The target is the addiction module toxin RelE from Candidatus Saccharibacteria.

Target sequence: MNYSRVPEFEKDVKALKKRVRSLEGDLERAKHLIEALYGHPDAGQAEFKKLFLAGKKATVLTKTGAVEVVKMRLDTDTDSYRGKLRLVFAVAVDKAEVSFIELYSKNDKPREDQRRLRRYDA

Starting minibinder sequence: DDYAVRLAYLYKYPIQWDIREAVDDPAKRRRLKASLRRLSSALRRRAAAGELSGDLLRFADELARLVREEDDGERFVRKVKRAFARVLPQ

Computed backbone of the complex, before any changes:
Amino acid sequence: MNYSRVPEFEKDVKALKKRVRSLEGDLERAKHLIEALYGHPDAGQAEFKKLFLAGKKATVLTKTGAVEVVKMRLDTDTDSYRGKLRLVFAVAVDKAEVSFIELYSKNDKPREDQRRLRRYDA
Amino acid sequence: DDYAVRLAYLYKYPIQWDIREAVDDPAKRRRLKASLRRLSSALRRRAAAGELSGDLLRFADELARLVREEDDGERFVRKVKRAFARVLPQ
Repeated sequence: MNYSRVPEFEKDVKALKKRVRSLEGDLERAKHLIEALYGHPDAGQAEFKKLFLAGKKATVLTKTGAVEVVKMRLDTDTDSYRGKLRLVFAVAVDKAEVSFIELYSKNDKPREDQRRLRRYDA
Repeated sequence: DDYAVRLAYLYKYPIQWDIREAVDDPAKRRRLKASLRRLSSALRRRAAAGELSGDLLRFADELARLVREEDDGERFVRKVKRAFARVLPQ
């Protein structure tokens, strides 16, 4: 799958890098999980998405026929941020493309920026 | 990576946030054991069909053993974390 970052996401990364020293590694590991979920469009994909969502550690924010927007807890090797980081990404399933949309800490704000999601409205 | 690695990732993701609570909470430890038993059983079924390699079979067997035999919460959580680390990239 092809991964990209929207400009707002790059600003998020810059803002968090000093506080979350493992951040780029944390994002690389997140790609492994995203690849496991969306990188194999086969009969098992529905079951894997079911497992992913069952623990309420991830949420589908918006879903159209072509795009799925997901918020997930981001694992981190920076202990003080464990459980605090949220990653928002959009998957264009038919194109095997993933866009990183937003990264934030619950220490800074309680939820994602809804303005960033408006580009995925039908 | 193959189907078995995907299963391991997807079973690990929801439990990793709360796994330390299973050290001292028997109810949470029972729920964790139930989840790991399901993963082990799924992997063993793939092995019976000839669809699983040695490292992932050893992982499935270790999980089954820990679920059945490891009664100490601290050792159980430590060994589970170590088992996942052996088969999933860091």

The structures here, and the binding outcomes drawn from them, are computed rather than measured.

## Round 1: binder L7

When L to D at position 7 is introduced into the starting design, our first incumbent, predicted binding is greatly weakened. L7, on the binder's first helix, rests against target F48, and with aspartate there the binder can no longer be placed reliably. A carboxylate is probably too costly to strip of water beside that aromatic ring.

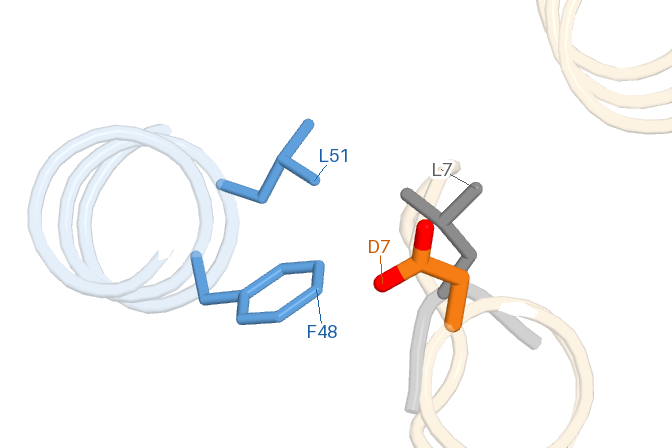
L to D at position 7, overlaid on the incumbent's pose, with the old side chain gray, the new one orange, and target F48 and L51 blue. Only one of the repeated predictions is pictured each time, with dashes for its possible hydrogen bonds; a bond that most other predictions lack is treated as absent in the text.

## Round 2: binder R6

In the variant with R to L at position 6, the binder's predicted hold is much weaker. R6 lies along target A36, H40 and F48, hydrogen bonds to the A36 backbone and forms a salt bridge with D42. Leucine can supply neither polar interaction, which may be why no dependable binding mode emerges.

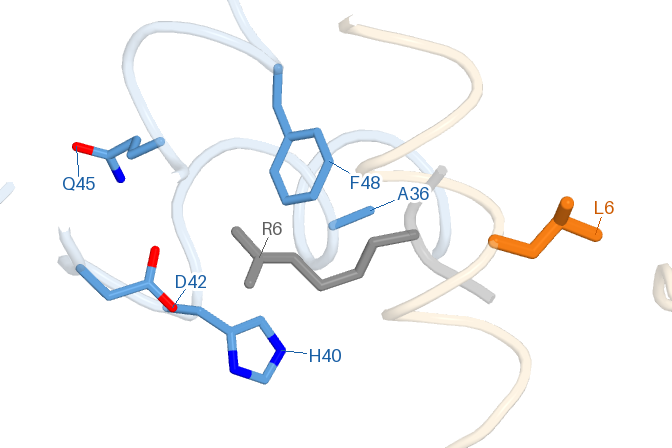
R to L at position 6, overlaid on the incumbent's pose, with target A36, H40, D42 and F48.

## Round 3: binder Y13

The computed binding call for Y to A at position 13 is a large loss. The tyrosine nestles among target L33, F52, K57 and M72 and hydrogen bonds to the backbone of K57 and R73. A methyl group presumably leaves that space empty and those bonds unmade, and the binder's placement becomes uncertain.

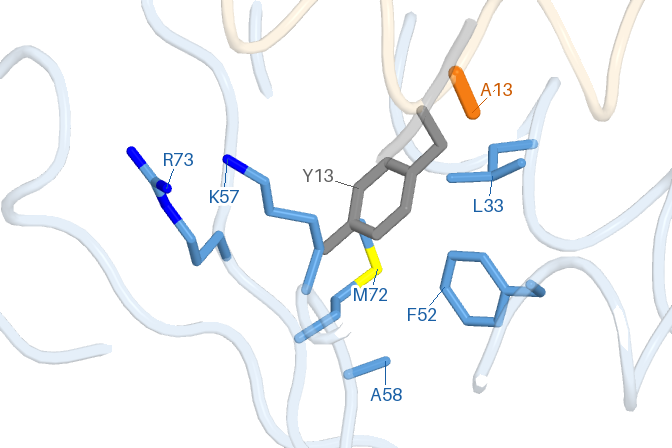
Y to A at position 13, with target L33, F52, K57, M72 and R73.

## Round 4: binder L7

With L to E at position 7, modelled binding drops sharply. Leucine's contact with target F48 gives way to a complex too uncertain to interpret. Glutamate reaches farther than aspartate, but the extra length apparently does not make a negative charge acceptable here.

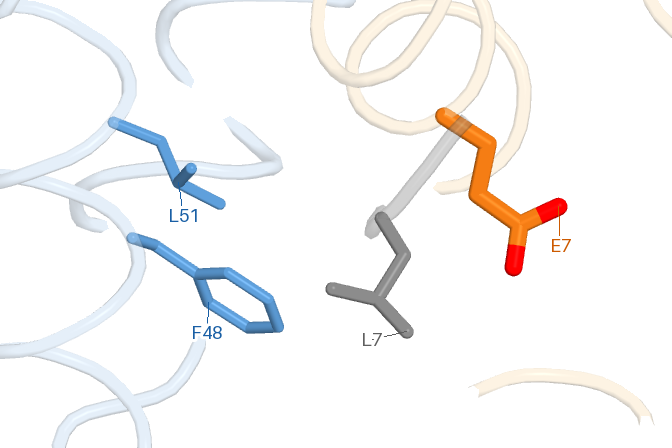
L to E at position 7, overlaid on the incumbent's pose, with target F48 and L51.

## Round 5: binder Y3

When Y to A at position 3 is introduced, the predicted complex is weaker. Y3 leans on target F48, whereas alanine makes no lasting contact, and binder L10 also loses touch with target L51. The ring seems to help seat the beginning of the helix, although the binder still docks without it.

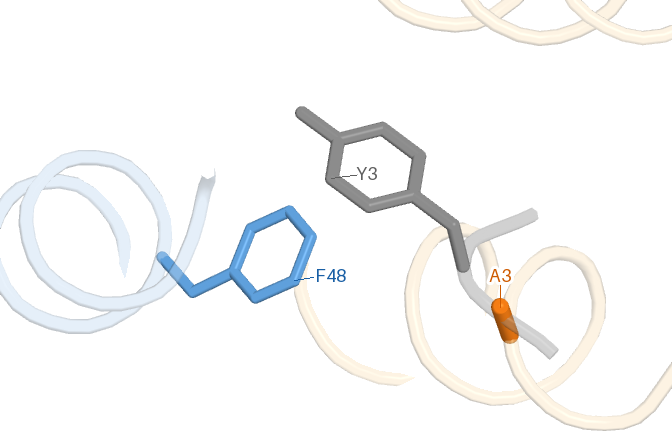
Y to A at position 3, with target F48.

## Round 6: binder D1

Introduced into this binder, D to N at position 1 has essentially no effect on predicted binding. Neither residue engages the target steadily from this terminal loop, so removing the charge probably disturbs little. The starting design remains the incumbent.

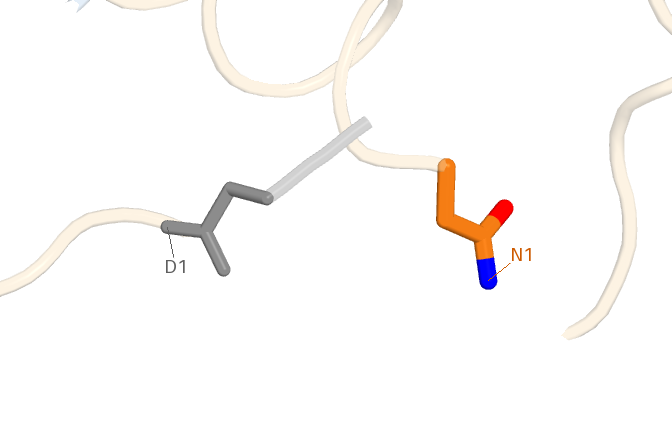
D to N at position 1, with the old binder overlaid on the new pose and no target residue close enough to draw.

## Round 7: binder L10

When L to Y at position 10 enters the incumbent, predicted binding is severely weakened. L10 sits in a hydrophobic cluster of target L33, L37, F48, L51 and F52, and the tyrosine variant finds no convincing fit. The likely reading is that a site suited to leucine cannot accommodate a longer, rigid ring with a polar tip.

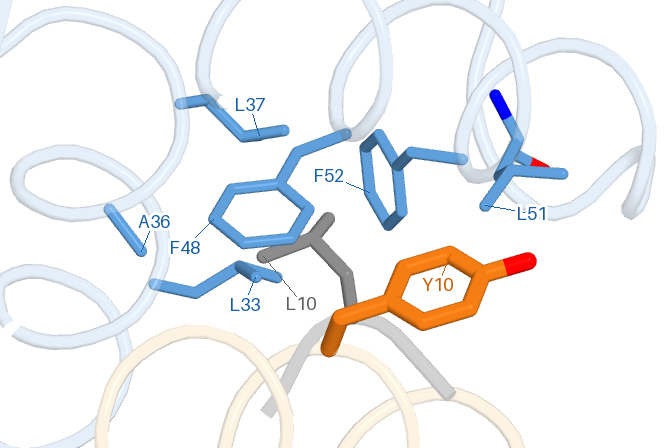
L to Y at position 10, with target L33, L37, F48, L51 and F52.

## Round 8: binder L7

In the variant with L to K at position 7, the modelled hold on the target is far weaker. The arrangement that puts leucine against target F48 has no trustworthy replacement. Since lysine fares as the acids do, the trouble appears to be trading a hydrophobic side chain for a charge of either sign.

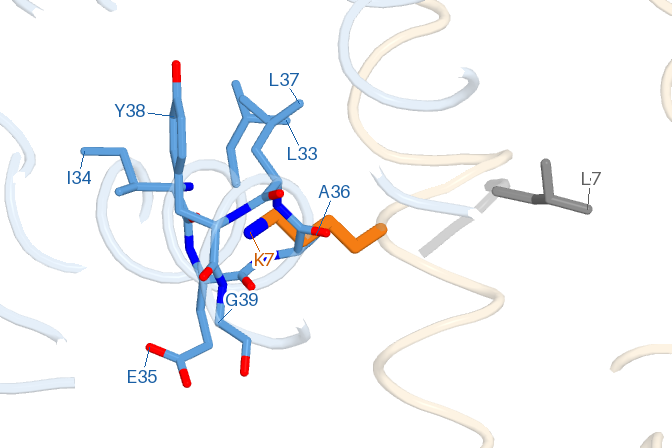
L to K at position 7, overlaid on the incumbent's pose, with target residues L33 through G39.

## Round 9: binder Y13

The prediction for Y to N at position 13 is a heavy loss of binding. The binder has no well-defined position on the target. Asparagine can form hydrogen bonds, but it is probably too short to reach the backbone of target K57 and R73 while covering L33, F52 and M72 as tyrosine does.

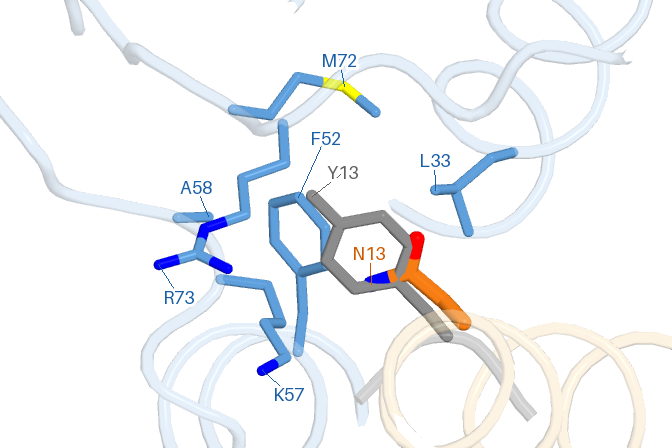
Y to N at position 13, with target L33, F52, K57, M72 and R73.

## Round 10: binder Y3

With Y to I at position 3, computed binding falls steeply. Where tyrosine lies against target F48, isoleucine leaves the whole docking in doubt, so hydrophobicity alone seems insufficient. Its branched shape may fit poorly, but the contacts do not explain why it does worse than alanine.

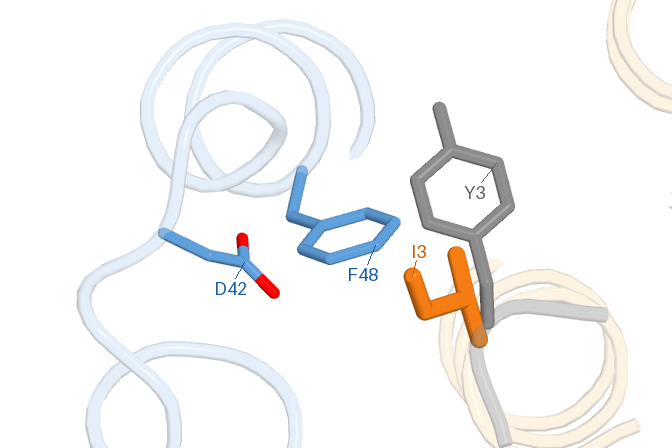
Y to I at position 3, with target D42 and F48.

## Round 11: binder W17

When W to N at position 17 is introduced, the complex is predicted to be weaker. The indole spreads across target K57, R73, L74, D75 and G83, while asparagine touches only R82. Binder Q16 gains a hydrogen bond to target D75, which apparently cannot make up for the lost aromatic surface.

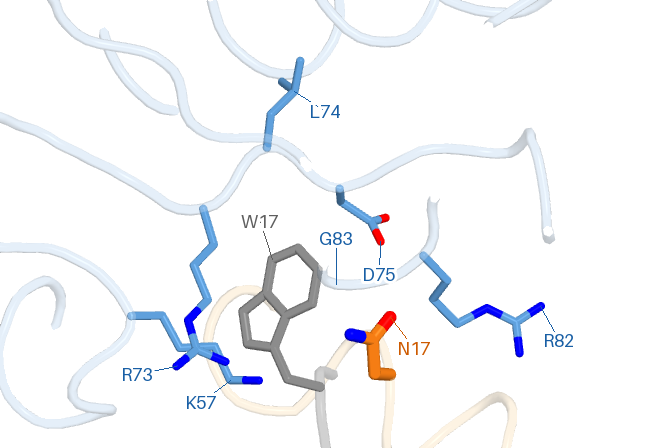
W to N at position 17, with target K57, R73, L74, D75, R82 and G83.

## Round 12: binder W17

Placed in this binder, W to F at position 17 improves predicted binding. Phenylalanine keeps tryptophan's contacts with target K57, R73, L74 and D75, giving up G83. About a helical turn along, binder R20 now forms a salt bridge with target D79 and rests against R82. The smaller ring may let this stretch of helix settle more favorably. F17 is carried forward in the new incumbent.

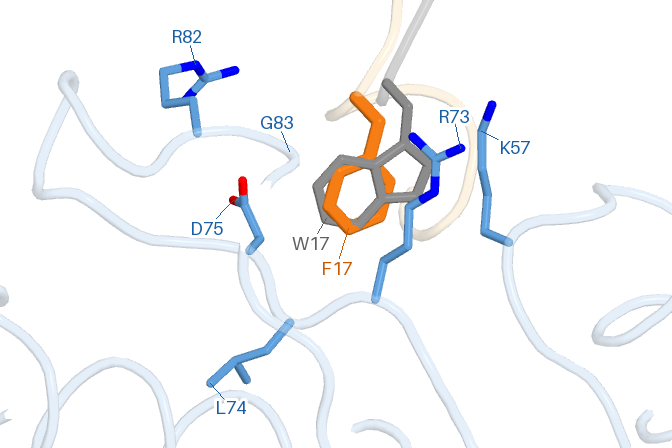
W to F at position 17, with target K57, R73, L74, D75, R82 and G83.

## Round 13: binder R6

When R to M at position 6 is introduced into the new incumbent, modelled binding is greatly weakened. Methionine still meets target A36 and F48, but the H40 contact, the A36 backbone hydrogen bond and the D42 salt bridge are gone. Binder L10 also parts from target L33 and L51, suggesting that arginine helps position the neighboring hydrophobic face.

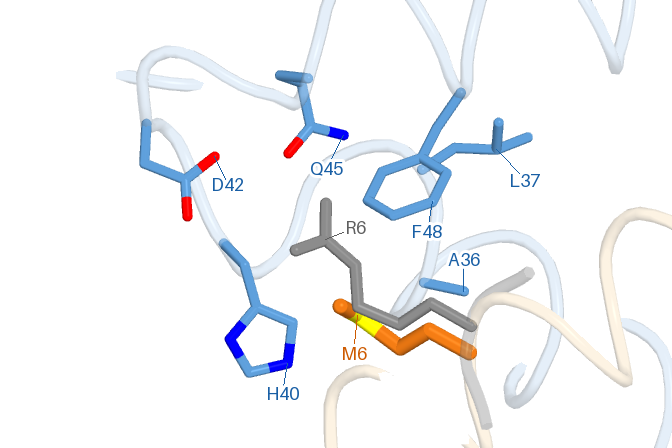
R to M at position 6, with target A36, H40, D42 and F48.

## Round 14: binder D18

In the variant with D to P at position 18, the predicted hold is much weaker. Aspartate's salt bridge to target K57 is reduced to a glancing contact, and binder L10 loses target L51. Proline also lacks the backbone NH that a helix uses, so lost charge and a distorted helix could both contribute.

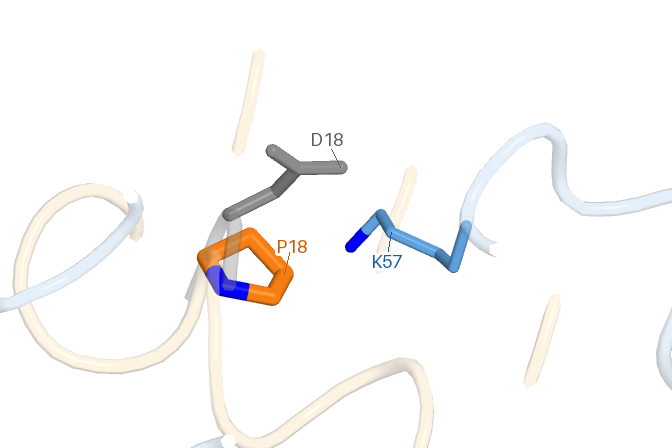
D to P at position 18, with target K57.

## Round 15: binder Y13

The computed call for Y to I at position 13 is a large loss of binding. No credible complex remains. Isoleucine offers hydrophobic surface for target L33, F52 and M72, but has no hydroxyl for the K57 and R73 backbone. Taken with alanine and asparagine, it suggests that this site wants reach, bulk and hydrogen bonding together.

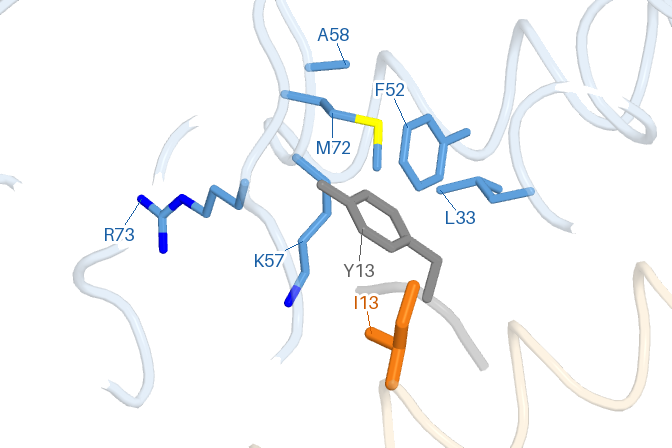
Y to I at position 13, with target L33, F52, K57, M72 and R73.

## Round 16: binder F17

With F to Y at position 17, predicted binding drops sharply. Tyrosine retains target K57, R73 and D75, exchanges L74 for G83, and hydrogen bonds to the R73 and D75 backbone, while its own backbone bonds to R82. The contacts alone do not explain so large a loss, though burying the hydroxyl may cost more than those bonds return. Tyrosine and asparagine both lose target L74, hinting that this nonpolar contact matters.

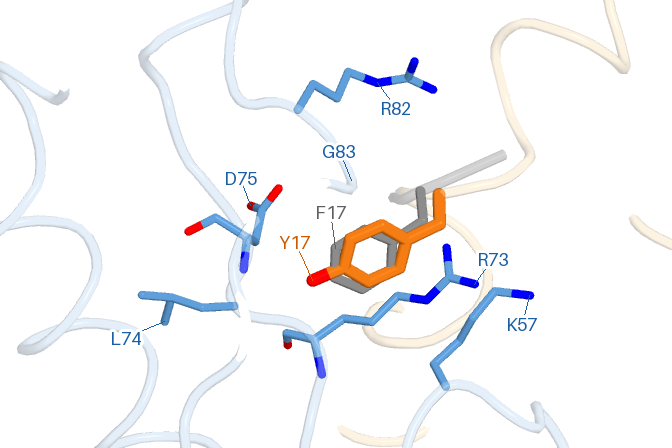
F to Y at position 17, with target K57, R73, L74, D75, R82 and G83.

## Round 17: binder Y9

When Y to R at position 9 is introduced, the modelled complex is tighter. Both side chains lie against target H32, so the contacts offer no clear reason. Arginine's flexible stem may preserve the packing while its charged end stays in water. R9 joins F17 in the incumbent.

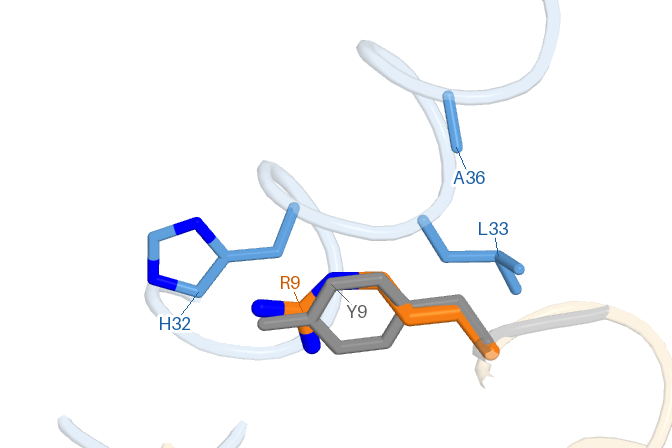
Y to R at position 9, with target H32, L33 and A36.

## Round 18: binder R6

Introduced into this binder, R to F at position 6 badly impairs predicted binding. A ring might seem a good neighbor for target H40 and F48, yet the variant cannot be docked with any certainty. As with leucine and methionine, losing the bonds to target D42 and the A36 backbone is a plausible cause.

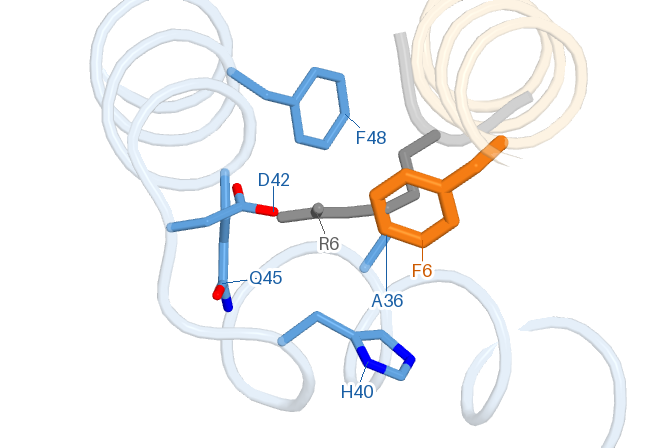
R to F at position 6, with target A36, H40, D42 and F48.

## Round 19: binder R6

When R to V at position 6 enters the incumbent, predicted binding is weakened. Valine touches target A36 and F48 but lacks arginine's polar bonds and its H40 contact. Binder L7 also loses target F48, and binder L10 loses target L33. This again suggests that arginine steadies its neighbors, though it is unclear why valine costs less than the larger replacements.

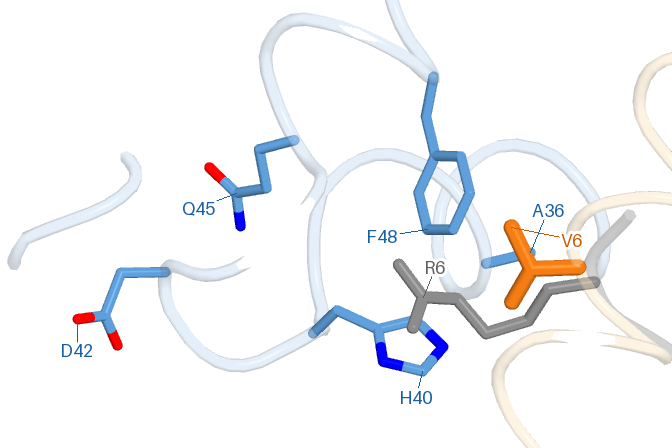
R to V at position 6, with target A36, H40, D42 and F48.

## The resulting design

The best design overall carries W to F at position 17 and Y to R at position 9. It has a confidently modelled interface and is predicted to bind far better than the start.

Final sequence: DDYAVRLARLYKYPIQFDIREAVDDPAKRRRLKASLRRLSSALRRRAAAGELSGDLLRFADELARLVREEDDGERFVRKVKRAFARVLPQ

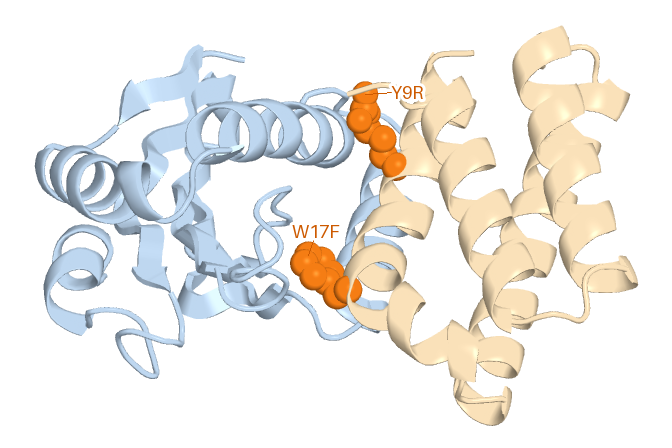
The whole final complex, with the target pale blue, the binder pale orange, and the substituted side chains R9 and F17 as orange spheres.

## What this target wants

The predictions favor a binder whose first helix lays a closely fitted hydrophobic face against the target. Binder Y3 and L7 cover target F48, and binder L10 fills the cluster of target L33, L37, F48, L51 and F52. Avoid charge at position 7, tyrosine at position 10, and alanine or isoleucine in place of the ring at position 3.

They also favor side chains that combine packing with well-placed polar groups. Arginine at position 6 reaches target D42 and the A36 backbone, and every nonpolar replacement tried does worse. Tyrosine at position 13 bonds to the backbone of target K57 and R73, and none of the smaller residues tried can stand in for it.

Position 17 does best with phenylalanine, a compact nonpolar ring against target L74. Tryptophan is serviceable, asparagine is poorer, and tyrosine fares badly despite its added hydrogen bonds. Position 18 favors aspartate, paired with target K57, over helix-breaking proline, and position 9 favors arginine over tyrosine beside target H32.

The final model also sets binder Y11 against target L51 and binder Q16 against target D75. Binder R20 pairs with target D79 despite the like charge of nearby R82, and binder Q90 hydrogen bonds to target H32, which binder P89 touches in the starting design. These positions are never substituted, so their contacts are reasonable to preserve, but their individual worth is untested.